Designing a minibinder against an aprataxin zinc finger protein

This site asks a binder to cover exposed aromatic and aliphatic side chains while accommodating the histidines, lysines and arginines that lie among them. Burying nonpolar surface is generally favorable, but a polar group that loses its water needs a new partner. The target is an aprataxin C2HE/C2H2/C2HC zinc finger domain-containing protein from Debaryomycetaceae, and the binder is a helical protein of 89 residues. All structures and binding effects described here are computed rather than measured.

Target sequence: MSFRDAFQKYIDHPERHDIVLFHDQNVIIIKDMFPKSTRHLLVIPRNRQVTKNHPLDAFCTDYPEFTGHELYNMVSGYVEKAKDLIIDELFRYSNVNDKSQLSEFRNTFIKAGVHSIPSLNNLHVHVITQDFHSPRMRNKKHYNSFTTKFFVPFEELNPELNESYCRRTSQPFSETESSQSSNSDRNSSTQYIVHERSTQVMEKLIKTTPFKCTSCSKTFGNSMVKLKAHLHEEYTKKYASFIVPNILIPNGVCAPCTK

Starting binder: GISDFESQLIKAISDIAKDGDHDIHYKLAALADFVRDNKDDIDAVRKELRDFLGDDSDDIDIDAIDDSDISIDDLISELESIVAEYENQ

Co-folded model of the target and the binder:
């Protein structure tokens, strides 16, 4: 077993580890031990034929017992469960009853996805709040791995969109929805998403991209201090009025109102 | 005192933990577990350390790790101490 198999012990014996929030025969959901945000969970499929697949291939691969599309749909359900676990913890003791803000938080401030260049062997889907309030977010690679194209949104792993890994040849997806179709049918184009797979390109991307807020697009060069201050202000302005203050402990457990 | 080798190794690991990628602390924790679970198989420990260090291993004589020099238990302790610094606190 290699240090790259760091999640295998949680897959094999989820009952032995306090960071495991949920497990069944299909997945485990764990708290990230080194969270990069106030809430940072991992959805980890347990199946031995799935767990070592590249995240950009796993949902486009057919298995003896199920298709890649069936795998995508199954994991999607657990991603939604992980979002529910985050919401239940963050708002357990909230006095705010604004359901539209709760729905907006769940649907836009919690992102789910994978890293395009995995550093660990076991497939895992990040489910992470976009505040990045964590002492464990310390360098450019940490932030940029969640805020650049290095982070592949889970929805882009849908086999209907990610054809480049399901076929021998593929056509690049255009950001403007244009694609170079065959010359015989200009009005009938298929739009597929092609993700960069070059380790050299993507490692350079996360190492060198200047800090940028994904919400307002303001940039901060190489200043982690300015970035964190800005992200805190954005979070406070949008959400702190209805989130209990003690939830700013990364992956912490909210205390009941017993003080 | 403690060999220059042990100091160089721990410093290299500490630098990797500080400047590494988004998964480095999981790799470090798993490395510590591997060394603990395999401390009687020095060739496996050396191989795993070289793999973790990558290009940084070029200046570190990993083959100098020897049970007779009593560095494996100290290595485990140091690795766990570094991991503890980065665990969610």
């Amino acid at each position: 077993m290699s240090f790259r198999d760091a999640f295998q012990k949680y897959i094999d014996h989820p009952e032995r580890h306090d960071i495991v929030l949920f497990h069944d025969q299909n997945v485990i959901i764990i708290k990230d031990m080194f969270p990069k945000s106030t809430r940072h969970l991992l959805v980890i499929p347990r199946n031995r034929q799935v767990t070592k697949n590249h995240p950009l291939d796993a949902f486009c691969t057919d298995y003896p017992e199920f298709t890649g599309h069936e795998l995508y749909n199954m994991v999607s359900g657990y991603v939604e469960k992980a979002k529910d676990l985050i919401i239940d913890e963050l708002f357990r003791y909230s006095n705010v009853n604004d359901k539209s803000q709760l729905s907006e938080f769940r649907n836009t401030f919690i992102k789910a996805g994978v890293h395009s260049i995995p550093s660990l062997n076991n497939l895992h889907v990040h489910v992470i709040t976009q505040d990045f309030h964590s002492p464990r977010m310390r360098n450019k690679k940490h932030y940029n791995s969640f805020t650049t194209k290095f982070f592949v949104p889970f929805e882009e792993l849908n086999p209907e969109l990610n054809e480049s890994y399901c076929r021998r040849t593929s056509q690049p997806f255009s950001e403007t929805e244009s694609s170079q179709s065959s010359n015989s049918d200009r009005n009938s184009s298929t739009q597929y998403i092609v993700h960069e797979r070059s380790t050299q390109v993507m490692e350079k991307l996360i190492k060198t991209t200047p800090f940028k807020c994904t919400s307002c697009s303001k940039t901060f060069g190489n200043s982690m201090v300015k970035l964190k201050a800005h992200l805190h202000e954005e979070y406070t302005k949008k959400y702190a009025s209805f989130i209990v203050p003690n939830i700013l402990i990364p992956n912490g457990v909210c205390a009941p109102c017993t003080k | 005192g403690i060999s220059d080798f042990e100091s160089q190794l721990i410093k290299a690991i500490s630098d990797i933990a500080k400047d590494g990628d988004h998964d480095i602390h999981y790799k470090l924790a798993a490395l510590a577990d591997f060394v603990r679970d395999n401390k009687d198989d020095i060739d496996a420990v050396r191989k795993e350390l070289r793999d973790f260090l990558g290009d940084d291993s070029d200046d570190i004589d990993i083959d100098a790790i020897d049970d007779s020099d009593i560095s494996i238990d100290d290595l485990i302790s140091e690795l766990e101490s570094i991991v503890a610094e980065y665990e969610n606190q």

In the starting model, binder helix 2 lays Tyr26 among target Phe7, Met33, Phe34 and Leu120, and the preceding loop meets target His115, Ser119 and His142. Binder helix 3 covers target Phe3, while the binder's tail runs past target Met33 and Arg136. Each step edits the running best, initially this design.

1. Gly20 to Pro with Lys27 to Arg makes predicted binding much weaker. In the starting binder, the loop backbone at Gly20 hydrogen-bonds to target Asn139, and Lys27 in helix 2 lies against target Phe3, Ser119 and Leu120, bonding to the serine. The edited binder cannot be placed reliably, so there are no new contacts to interpret. Proline may distort the loop, or the larger arginine may fit poorly. Neither edit is kept.

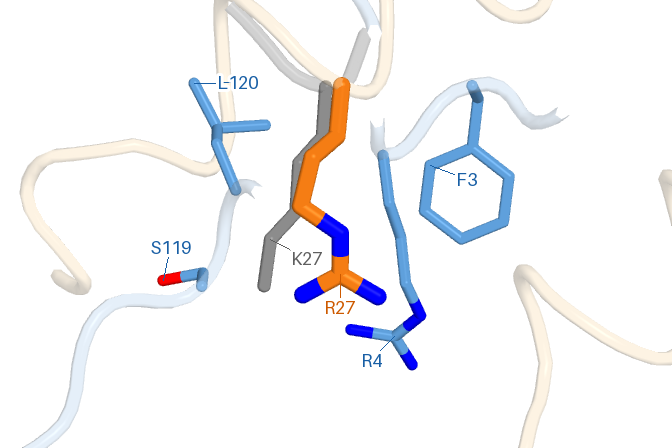
Lys27 to Arg, with the old side chain in gray, the new one in orange, and target Phe3, Arg4, Ser119 and Leu120 in blue. Dashes in these pictures mark polar contacts in a single prediction; some don't hold up in repeat predictions, and the text doesn't count them.

2. Tyr26 to Arg and Glu87 to Lys are predicted to impair binding greatly. Arg26 forms a salt bridge with target Asp32 in place of the tyrosine's hydrogen bond, but loses all contact with target Met33. In the tail, Lys87 keeps the glutamate's contacts. Placing a charge among nonpolar side chains may be costly, as may adding positive charge near a basic surface. Both edits are discarded.

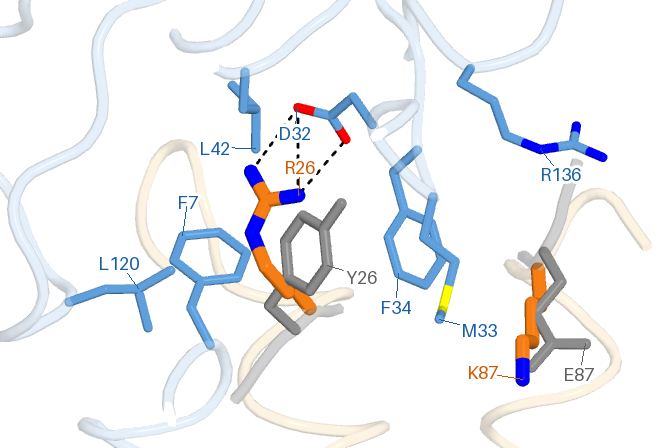
Tyr26 to Arg and Glu87 to Lys, with target Phe7, Asp32, Met33, Phe34, Leu120 and Arg136.

3. With Glu48 to Ile and Asn88 to Gln, the modelled interaction gets weaker. In helix 3, Ile48 still covers target Phe3 but cannot hydrogen-bond to its backbone as glutamate does. Asn88 bonds to the backbones of target Met33 and Pro250 and rests on Pro35, whereas Gln88 only grazes target Arg136. Either loss could contribute, and the starting design stays.

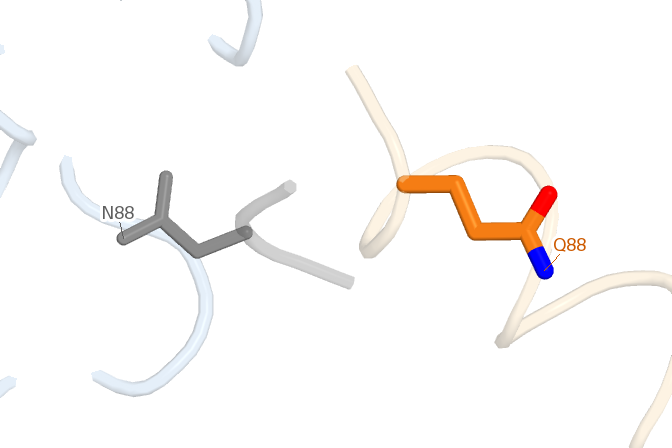
Asn88 to Gln, with the old binder laid onto the new pose and no target residue near enough to draw.

4. Predicted binding is weaker after Asp23 to Ser and Asn88 to Ser. In the loop, Ser23 stays against target Leu120 and hydrogen-bonds to Ser119, but Ser88 has no lasting contact. Binder His22 also leaves target Ser145 and Phe150, as in step 3. Both steps replace Asn88, which suggests that it is useful, though neither isolates it. The edits are dropped.

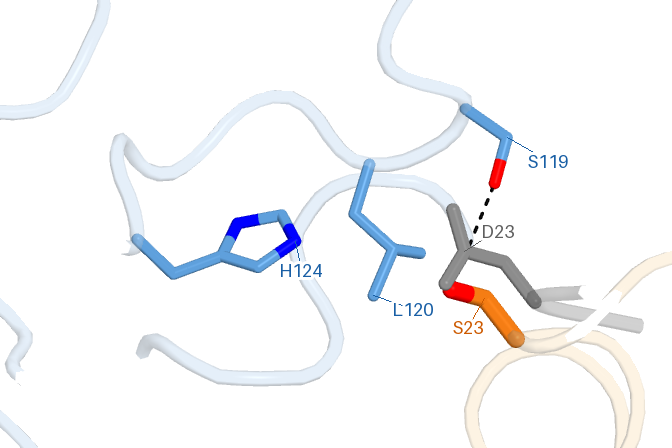
Asp23 to Ser, with target Ser119, Leu120 and His124.

5. Asp23 to Glu with Glu87 to Ala is predicted to improve binding. Longer by a methylene group, Glu23 reaches target His124 for a hydrogen bond while remaining on Leu120. Ala87 gives up contact with target Met33 but retains Phe34 and the backbone bond to Arg136. Backbone hydrogen bonds around the binder loop also rearrange, so the gain cannot be assigned to one edit. This design becomes the running best.

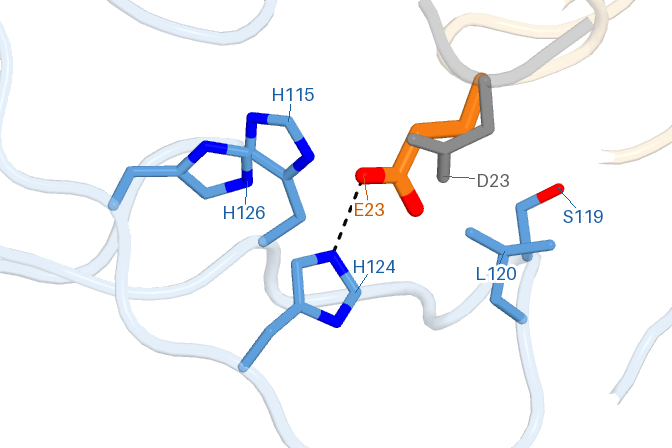
Asp23 to Glu, with target His115, Ser119, Leu120, His124 and His126.

6. The modelled interaction gets stronger with His22 to Ser and Ala29 to Val. The binder loop gives up the histidine's contacts with target His115, Ile117 and Phe150. Ser22 instead sits against target His142 and bonds through its backbone to Lys36, while binder Gly20 gains backbone bonds to target Asn139 and His142. The smaller residue may let the loop settle more snugly. Val29 in helix 2 only brushes target Lys9 and Phe34. Both edits carry forward.

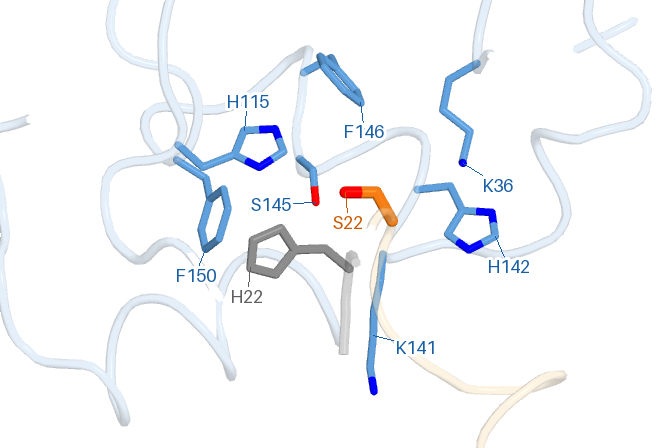
His22 to Ser, with target residues including Lys36, His115, His142 and Phe150.

7. Ala30 to Gly and Asp73 to Asn make predicted binding stronger. Removing the methyl group in helix 2 leaves little contact there with target Phe3 and Ala6, and position 73 in helix 5 has no stable contact before or after. Elsewhere, binder Val83 meets target Phe34, and binder Lys27 no longer sits close to the like charge of target Arg4. A small shift in pose may be responsible, since the edited residues' own contacts do not explain the gain. Both edits join the running best.

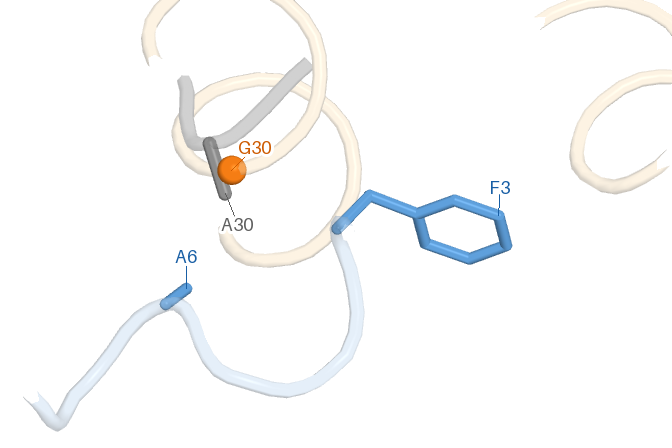
Ala30 to Gly, with target Phe3 and Ala6.

8. His25 to Glu with Tyr26 to Met leaves predicted binding about the same. In helix 2, Glu25 stays on target Phe34 and adds salt bridges to Lys36 and Arg138. Met26 lies among target Ala6, Phe7, Tyr10 and Leu120 but lacks the tyrosine's hydrogen bonds, and binder Asn88 releases target Met33 and Pro35. Gains and losses may cancel. The running best is unchanged.

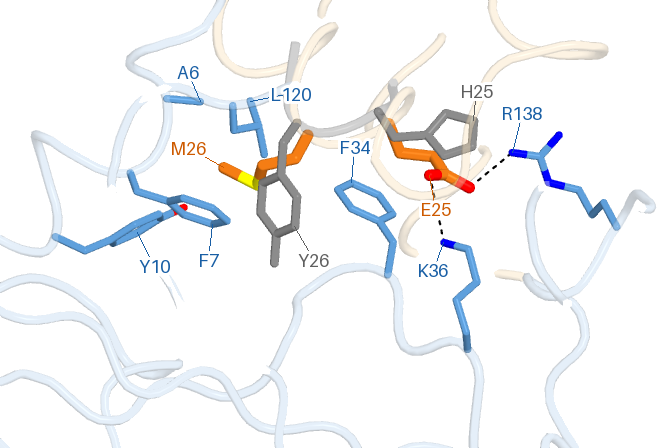
Tyr26 to Met and His25 to Glu, with target Ala6, Phe7, Tyr10, Phe34, Lys36, Leu120 and Arg138.

9. Pairing His25 to Glu with Ile70 to Gly has no clear effect on the modelled interaction. The same salt bridges form, now with binder Tyr26 present, and position 70 in helix 5 remains off the interface. Binder Asn88 again loses target Met33 and Pro35. The bridges may only repay that loss and the cost of desolvating their charges, although glycine could also hide a gain by destabilizing its helix. Neither edit is retained.

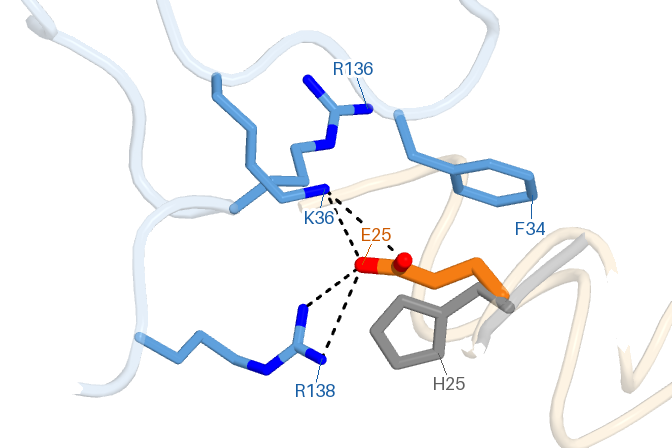
His25 to Glu, with target Phe34, Lys36, Arg136 and Arg138.

10. After Ala17 to Val and His25 to Glu, predicted binding is essentially unchanged. Position 17 in helix 1, previously without a steady partner, gains a backbone bond to target Arg138. Glu25 repeats its salt bridges, and binder Asn88 again loses its bond to target Met33. With three different companion edits, these bridges bring no net predicted benefit. The step 7 design stays.

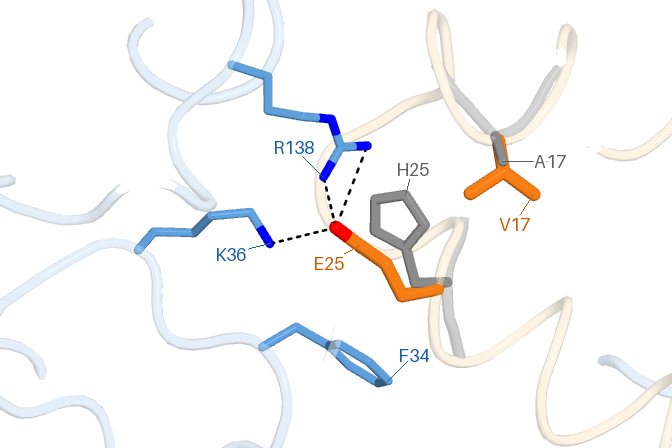
His25 to Glu and Ala17 to Val, with target Phe34, Lys36 and Arg138.

11. With Glu23 to Met and Gly30 to Asn, the modelled interaction gets much weaker. In the running best, Glu23 hydrogen-bonds to target Ser119, His124 and His126, and methionine keeps only the nonpolar contact with Leu120. Asn30 restores bulk against target Phe3 and Ala6. Leaving the polar cluster without a partner is a plausible cause, but crowding at binder position 30 could contribute. The pair is rejected.

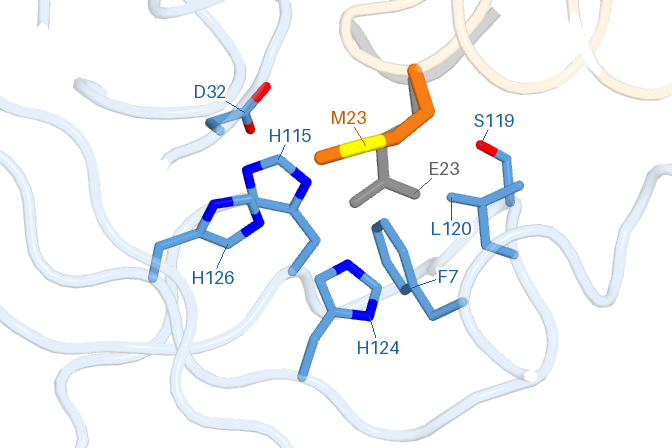
Glu23 to Met, with target residues including Ser119, Leu120, His124 and His126.

12. His25 to Gln and Gln89 to Glu are predicted to impair binding. Gln25 touches target Phe34 as histidine does, and the previously free terminal position now meets target Pro135 and forms a salt bridge with Arg138. However, binder Ala87 leaves target Phe34, binder Asn88 loses its bond to target Met33, and binder Tyr26 leaves target Leu42. The new bridge may displace the tail, though similar losses are tolerated in steps 9 and 10. Neither edit is kept.

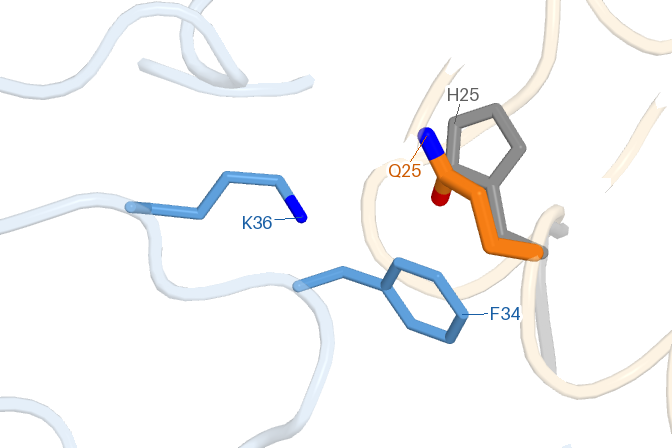
His25 to Gln, with target Phe34 and Lys36.

13. Glu23 to Asp and Ala87 to Glu, which reverse step 5, leave the modelled interaction about as strong as before. Asp23 keeps target Leu120 and the bond to the Ser119 backbone, but no longer bonds to the histidines. Glu87 touches target Met33 in place of Phe34, and binder Lys27 regains a bond to target Ser119. The histidine bonds thus appear dispensable in this background, perhaps because the loop has gained other support since step 5. The running best retains Glu23 and Ala87.

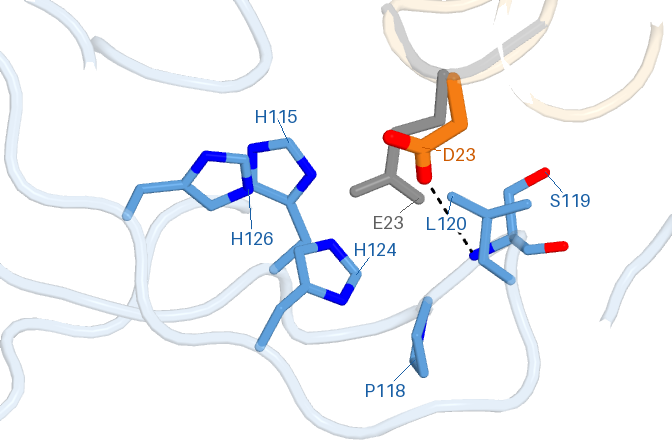
Glu23 to Asp, with target His115, Pro118, Ser119, Leu120, His124 and His126.

14. Predicted binding holds roughly level with Tyr26 to Met and Lys27 to Met. Met26 covers much of the tyrosine's nonpolar patch without its hydrogen bonds. Met27 keeps the lysine's contacts with target Phe3 and Ser119 and adds Arg4 and Leu120, while binder Asp51 loses its salt bridge to target Arg4. Nonpolar contact may make up for the lost polar bonds. The edits are not adopted.

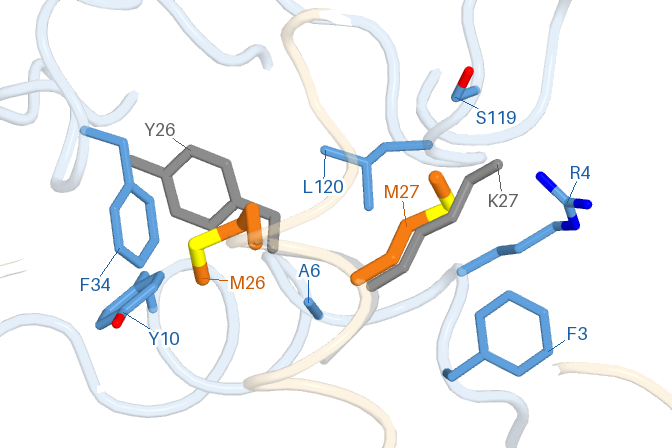
Tyr26 to Met and Lys27 to Met, with target Phe3, Arg4, Ala6, Tyr10, Phe34, Ser119 and Leu120.

15. Lys27 to Met with Ile70 to Gly is predicted neither to improve nor to impair binding appreciably. Met27 lies against target Phe3, Arg4 and Ser119, binder Asp51 again loses its salt bridge, and Gly70 stays clear of the target. This suggests that the aliphatic stem of Lys27 matters more than its charge. The running best stands.

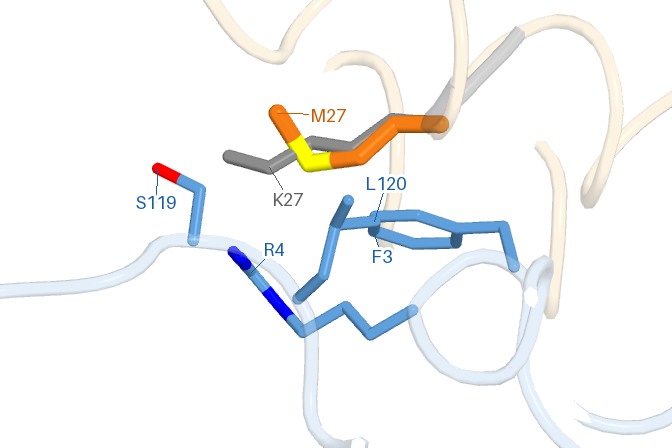
Lys27 to Met, with target Phe3, Arg4, Ser119 and Leu120.

16. Ala12 to Leu and Asp59 to Leu make no evident difference to predicted binding. These positions, in binder helices 1 and 4, have no persistent target contact in either design, which is consistent with the result. The edits are set aside.

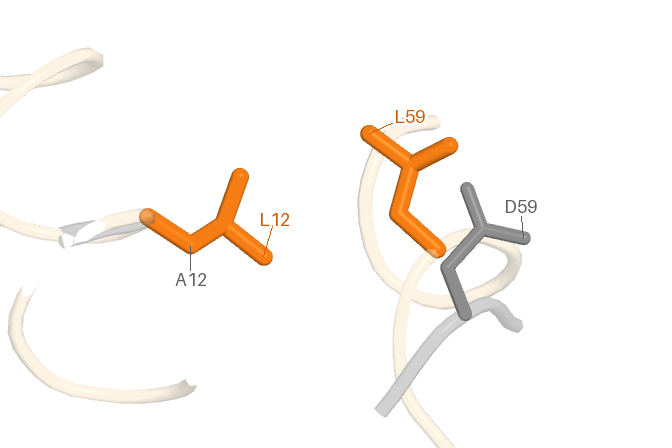
Ala12 to Leu and Asp59 to Leu, with no target residue near enough to draw.

The best design overall comes from step 7, and its predicted binding is much stronger than that of the start, with a confidently modelled interface. It carries His22 to Ser, Asp23 to Glu, Ala29 to Val, Ala30 to Gly, Asp73 to Asn and Glu87 to Ala.

Final binder: GISDFESQLIKAISDIAKDGDSEIHYKLVGLADFVRDNKDDIDAVRKELRDFLGDDSDDIDIDAIDDSDISINDLISELESIVAEYANQ

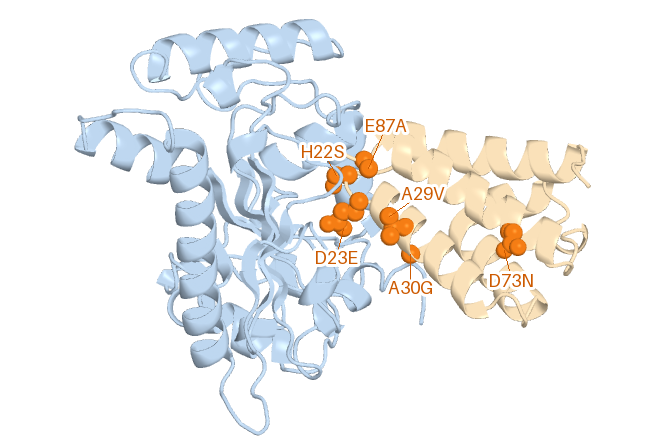
The whole final complex, with the target in pale blue, the binder in pale orange and side chains that differ from the start as orange spheres.

The predictions favor a binder whose helix 2 covers target Phe3, Phe7, Phe34 and Leu120. This calls for a large uncharged residue at position 26 (Tyr, with Met tolerated), a long aliphatic stem at 27 (Lys or Met) and probably very little bulk at 30. In the preceding loop, they favor Gly20, a small residue such as Ser at 22, and a carboxylate at 23, either Glu or Asp, facing target Ser119. At the edges, the favored design keeps binder Glu48 on target Phe3, binder Tyr86 and Ala87 on target Phe34, and binder Asn88 beside target Met33.

The predictions argue against Pro20, Met23, Arg26, Arg27, Asn30 and Lys87 in the binder and, less sharply, against Ser23, Gln25, Ile48, Glu89 and replacing Asn88, although each is seen only alongside another edit. Added salt bridges to target Lys36 and Arg138 bring no net predicted gain, so a new contact is best judged together with those lost when it forms.